Mutations in a nanobody modelled against a bacterial EthD domain-containing protein

A proline near the end of a helix is the most distinctive residue of this site on a bacterial EthD domain-containing protein. Its nonpolar ring sits next to an arginine, and a short loop leads from there into a beta strand. All structures and binding outcomes described here come from prediction, and none has been measured.

Target sequence: MRRIVSLHGHPTDPAAFDDYYRNTHTPLVQQIPGVSNVRFGHVLPMSDGSPAPFYLVSDVYFDDDAAFDTAQSSPEMAAALADVPRFATGGVTIMLCDFEDFPPMFGGPEGTSTRP

Starting nanobody sequence: EVQLLESGGGEVQPGGSLRLSCAASGFTVSTDDMSWYRQAPGKQREWVSTIESDGSTDYAESVKGRFTISRDNAKNTLYLQMSSLRAEDTAVYYCATLHRRVGPSYLVLTRYWGQGTLVTVKP

Numbering runs sequentially along each chain, not by an antibody scheme. In the starting model, CDR3 pairs with the target strand, as binder S105, L107 and L109 form backbone hydrogen bonds with target L96, I94 and V92, respectively. Binder D33 and L98 rest against the proline, P85, and D58 in CDR2 forms a salt bridge with target R86. Each design is made from the best so far, called the working design, and compared with it.

The first design carries R101->E/R111->Q in CDR3, where R101 has no stable contact and R111 lies against target T89. The pair is predicted to be neutral and is not kept. Q111 packs against target V92 and hydrogen-bonds to its backbone, but the binder shifts, gaining contacts with target T12, A82 and R86 while losing packing on P85 and the backbone bond to L96. These changes may cancel.

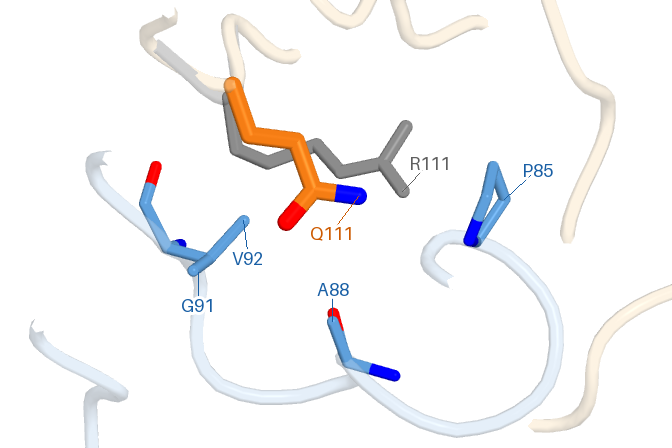
Binder R111->Q near target P85, A88, G91 and V92, with the old binder overlaid on the new pose, the old side chain gray, the new one orange and target residues blue. The close-ups each come from a single predicted structure, whose polar contacts are dashed; the description keeps to bonds found in a majority of the models.

D33->I changes the CDR1 aspartate that rests on target P85. This design ranks higher and becomes the working design. I33 keeps the proline contact, while binder L98 loses its packing against target V84. A hydrocarbon side chain probably suits the proline ring better than a carboxylate, which is costly to shield from water.

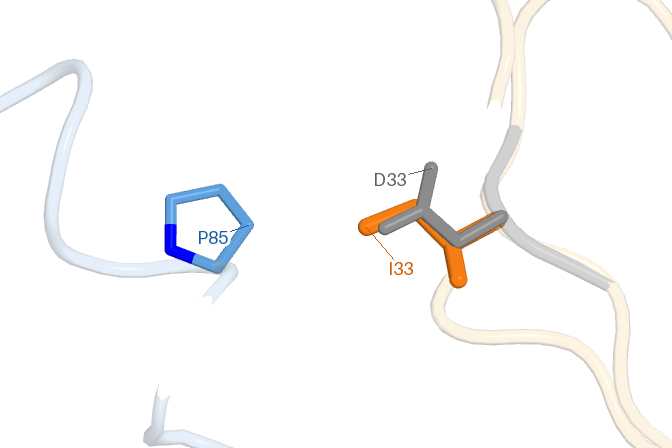
Binder D33->I beside target P85, with the old binder overlaid on the new pose.

L107->T/L109->T replaces two strand-pairing CDR3 leucines, the first packed against target I94 and the second against P85 and V92. The predicted effect is strongly negative, and no reliable binding pose emerges. Threonine is shorter and more polar than leucine and may cover this nonpolar surface poorly, though the design does not separate the two mutations.

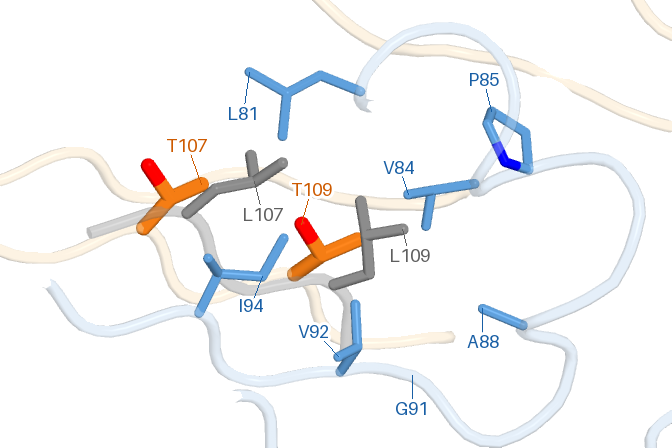
Binder L107->T/L109->T among target residues including L81, V84, P85, V92 and I94.

Between those leucines, V108->K alters a valine that contacts target T93. It is expected to reduce affinity and is set aside. K108 still lies against T93, so the contacts do not explain the result. Valine's preference for an extended backbone may help hold this segment in shape.

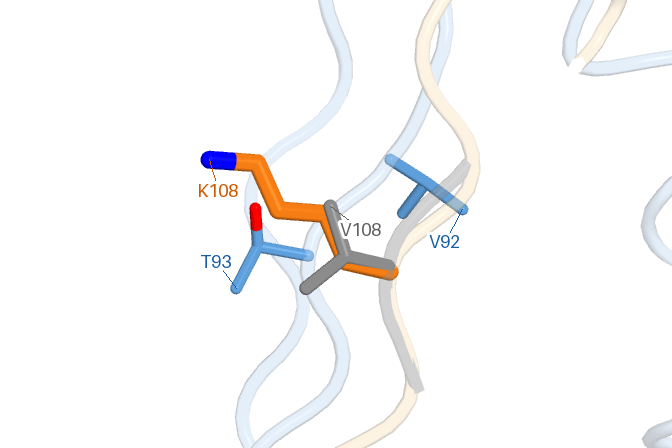
Binder V108->K with target V92 and T93.

P104->L exchanges a CDR3 proline that only grazes target L96. The design ranks lower. Leucine makes the same marginal contact, so the cause may lie in the conformation of the loop or in extra nonpolar surface left exposed.

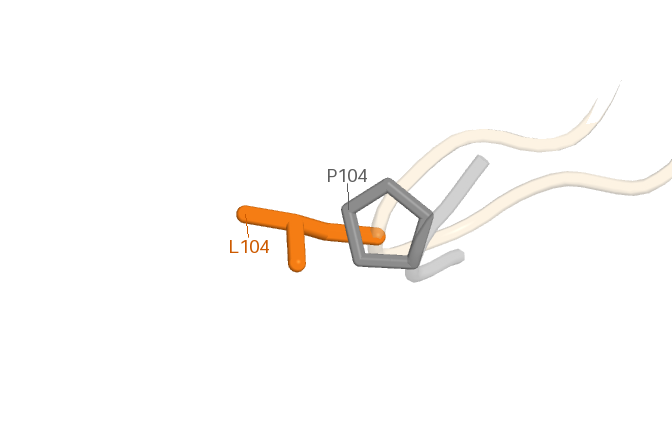
Binder P104->L, with no target residue near enough to be drawn.

P104->A/S105->N changes that proline along with S105, which both touches target L96 and bonds to its backbone. The predicted effect is neutral, and the working design stays as it is. A104 has no stable contact, and N105 keeps the backbone bond without the packing. Neither the proline ring nor the serine side chain appears essential, at least in this combination.

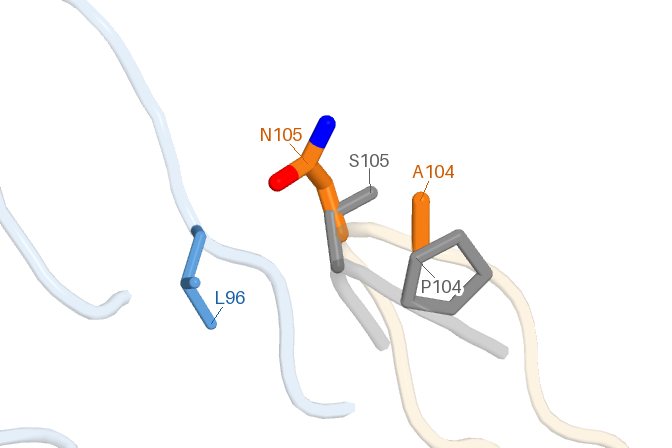
Binder P104->A/S105->N beside target L96.

I33->D/V102->R returns aspartate to the position that lies on target P85 and replaces a CDR3 valine with no stable target contact. The design ranks about level with the working design, which retains I33 and V102. D33 only brushes P85, and R102 finds no steady partner. Given the earlier gain from isoleucine, R102 may offset a loss at position 33, but no contact shows how.

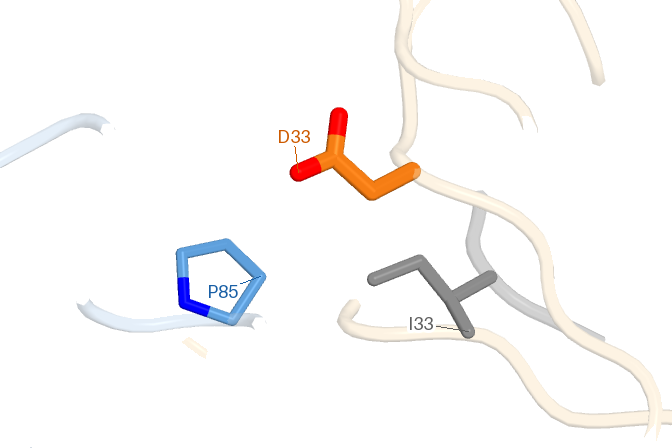
Binder I33->D beside target P85.

S105->A/V108->M alters the serine paired with target L96 and the valine resting on target T93. This is expected to be a much weaker binder, and it cannot be placed on the target with confidence. Loss of a strand-favoring valine would fit the result for V108->K, although the alanine may also contribute.

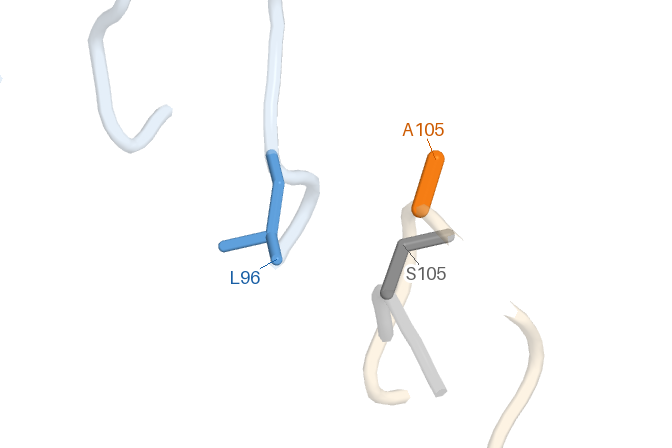
Binder S105->A beside target L96.

L109->I substitutes an isomer for the leucine that contacts target P85 and V92 and bonds to the V92 backbone. The mutation is predicted to be deleterious. I109 still touches V92 but loses both the proline contact and the hydrogen bond. Because size and hydrophobicity hardly change, the likely cause is shape: isoleucine branches at the beta carbon, next to the backbone, where it may hinder the close approach of the two strands.

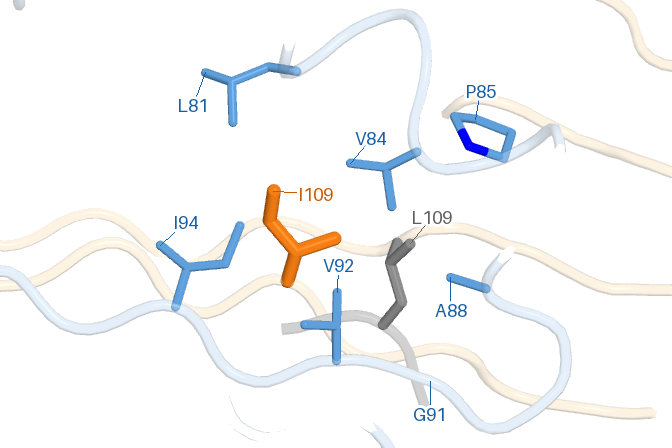
Binder L109->I among target residues including V84, P85, A88, G91 and V92.

P104->Y/S105->W puts aromatic residues in place of the proline that skims target L96 and the serine bonded to it. The design ranks far lower and has no dependable pose. Two large rings may be hard to accommodate where the loop meets the target strand, but their separate effects are unknown.

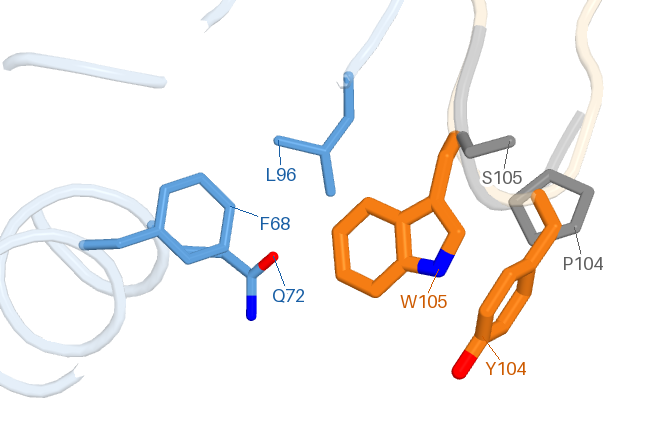
Binder P104->Y/S105->W with target F68, Q72 and L96.

L98->A/L109->M changes two CDR3 leucines, with L98 lightly touching target P85, A88 and G91, and L109 lying against P85 and V92. Together the mutations are expected to reduce affinity. Yet A98 contacts P85, and M109 keeps the leucine's interactions and adds target V84. Binder R111 also gains hydrogen bonds to the backbone of target P85 and A88, and binder W113 meets target T89. These gains leave the outcome unexplained, though a smaller alanine and a more flexible methionine may fill the space less snugly.

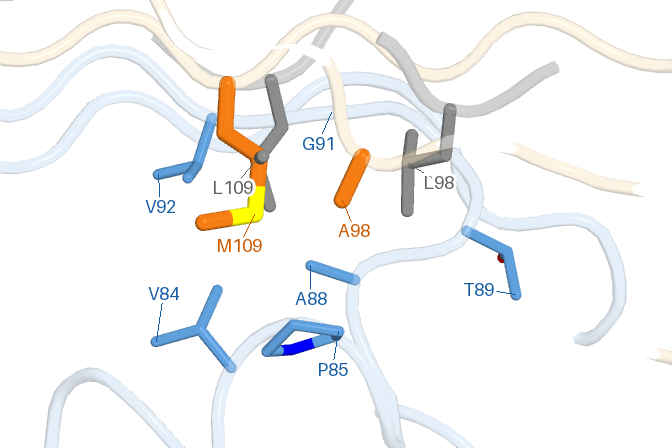
Binder L98->A/L109->M with target V84, P85, A88, T89, G91 and V92.

L98->F/S105->D enlarges the leucine near target P85, A88 and G91 and puts a charge on the position paired with target L96. The pair is predicted to be strongly deleterious, leaving no trustworthy model of the contacts. The phenyl ring may crowd the target loop, or aspartate may be unfavorable beside the nonpolar L96.

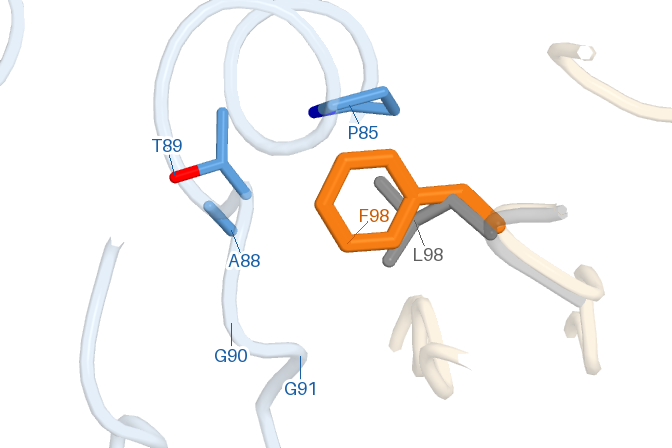
Binder L98->F overlaid on the earlier design's pose, with target P85, A88, T89, G90 and G91.

P104->F again replaces the proline at the edge of target L96. The result is expected to be a weaker binder. F104 makes no lasting contact, and binder V108 loses its packing on target T93, although framework W47 gains contact with target R86. As with leucine, a bulky residue here seems to disturb the loop without finding a surface to cover.

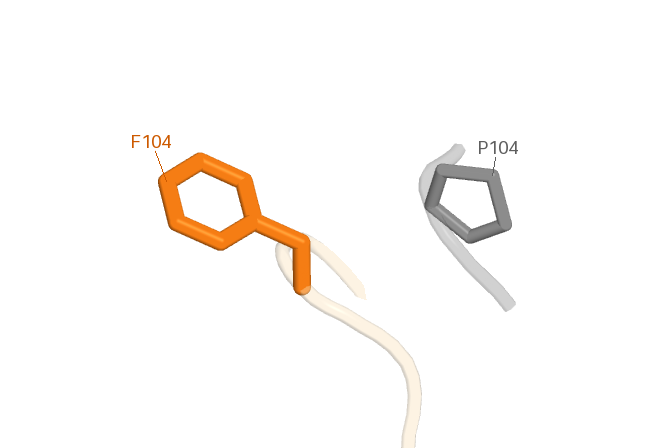
Binder P104->F, with the old binder overlaid on the new pose and no target residue near enough to be drawn.

L98->T changes only the leucine that lightly contacts target P85, A88 and G91. The predicted effect is strongly negative, and the binder has no well-defined placement. Such faint contacts do not account for so large a loss. L98 may instead support the base of CDR3 in a way that a shorter, polar side chain cannot.

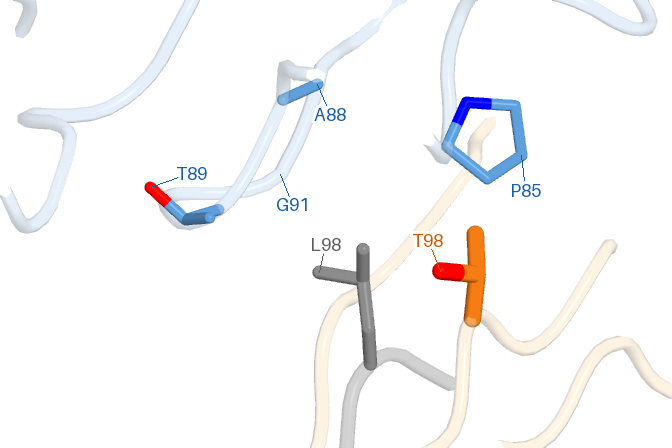
Binder L98->T with target P85, A88, T89 and G91.

S105->G/L109->P alters both ends of the paired segment, where the binder's backbone bonds to target L96 and V92. The design ranks far lower, with no reliable pose. Proline lacks the amide hydrogen used in strand pairing and restricts the backbone, making it a plausible cause, although this design does not isolate it.

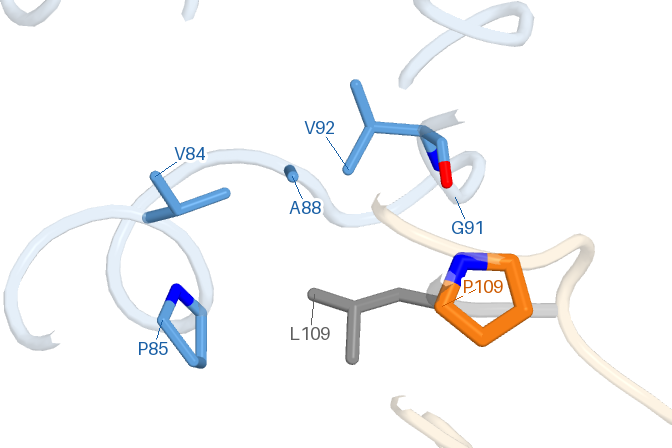
Binder L109->P overlaid on the earlier design's pose, with target V84, P85, A88, G91 and V92.

L109->V shortens the side chain that spans target P85 and V92. It is expected to reduce affinity sharply, and the modelled complex is too uncertain to assign contacts. Valine shares isoleucine's beta branch and has less reach, which may explain why it fares worse still.

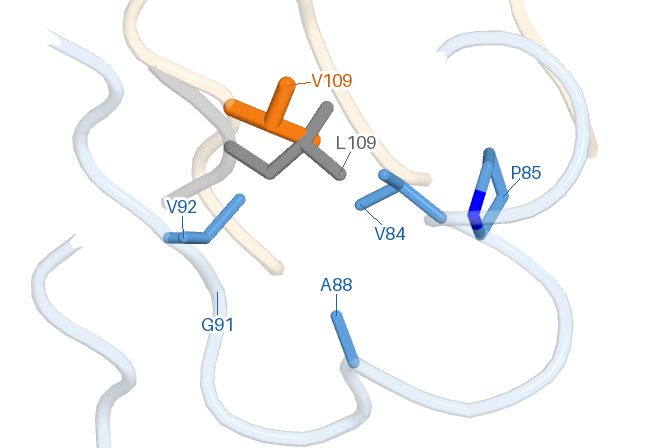
Binder L109->V with target V84, P85, A88, G91 and V92.

L109->T places a hydroxyl-bearing residue at the same contact with target P85 and V92. This too is expected to be a much weaker binder and lacks a credible pose. Threonine resembles valine in shape, which suggests that poor fit matters here even apart from polarity. The mutation would be enough by itself to account for the outcome of L107->T/L109->T, leaving the tolerance of position 107 unknown.

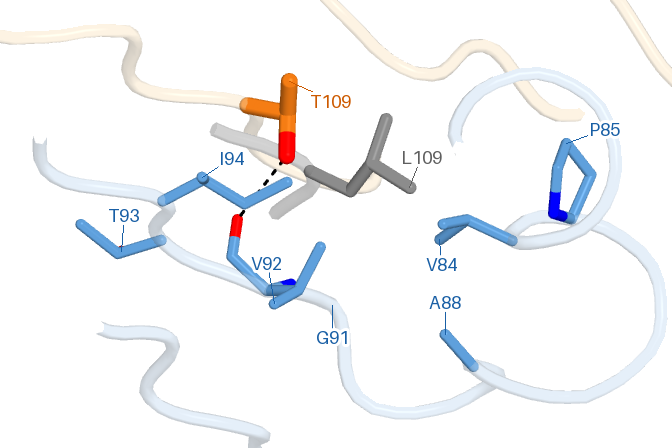
Binder L109->T among target residues including V84, P85, V92, T93 and I94.

S105->Y/V108->Y introduces tyrosines at the positions touching target L96 and T93. The combination is predicted to be highly deleterious, and no binding geometry can be assigned with confidence. The rings may interfere with strand pairing. Every design that replaces V108 ranks lower, but the share due to each tyrosine is unresolved.

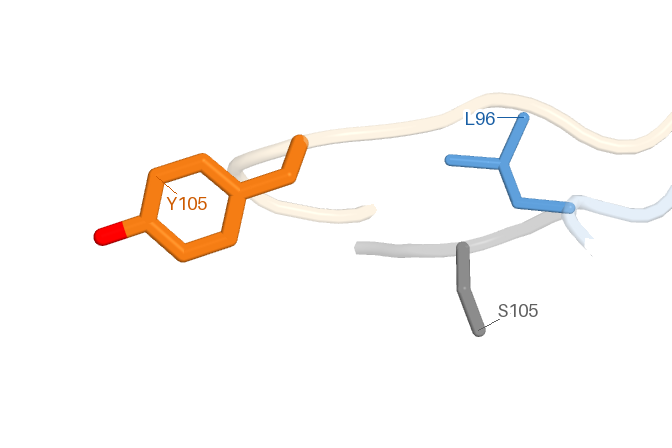
Binder S105->Y overlaid on the earlier design's pose, beside target L96.

I33->Y/S105->G replaces the CDR1 isoleucine on target P85 and the CDR3 serine paired with target L96. The pair is expected to enhance affinity greatly, and this becomes the working design. Y33 rests on P85, and G105 keeps the backbone bond to L96 without packing against it. Binder W47, T50 and L98 gain contacts with target R86, P85 and V84, respectively. Aromatic rings often stack well against proline, and glycine may let the loop relax, but neither mutation can be credited alone. Glycine's presence here also points to proline as the likelier liability in S105->G/L109->P.

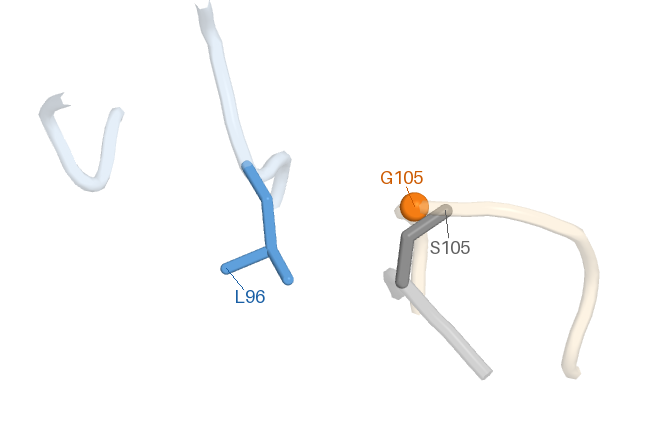
Binder S105->G beside target L96.

The best design overall carries D33->Y/S105->G relative to the starting nanobody and ranks far higher than it. Its interface is predicted with moderate confidence.

Final nanobody sequence: EVQLLESGGGEVQPGGSLRLSCAASGFTVSTDYMSWYRQAPGKQREWVSTIESDGSTDYAESVKGRFTISRDNAKNTLYLQMSSLRAEDTAVYYCATLHRRVGPGYLVLTRYWGQGTLVTVKP

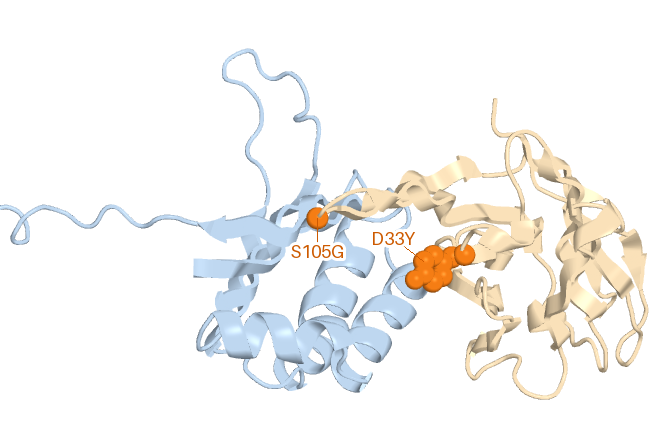
The whole final complex, with the target pale blue, the binder pale orange and the side chains that differ from the start shown as orange spheres.

The predictions favor a binder that pairs with the target strand while surrounding target P85. Binder positions 105, 107 and 109 supply the backbone bonds, with Y106 against target M95 and L107 against target L81 and I94. Leucine is preferred over every alternative tried at binder positions 98 and 109, as is valine at 108. Position 33 appears best served by a nonpolar or aromatic side chain, and the top-ranked combination is tyrosine there with glycine at 105. Around this core, binder D58 and W47 engage target R86, and binder Y37, R111 and W113 gather on target T89, although none of these is tested singly.

The models disfavor beta-branched residues or proline at binder position 109, threonine at 98, lysine at 108 and bulky side chains at 104. Aromatic residues at 105 are also suspect, though they appear only in double mutants. Overall, the predictions favor keeping the nonpolar CDR3 strand intact, with compact residues leading into it and an aromatic ring against the target's proline.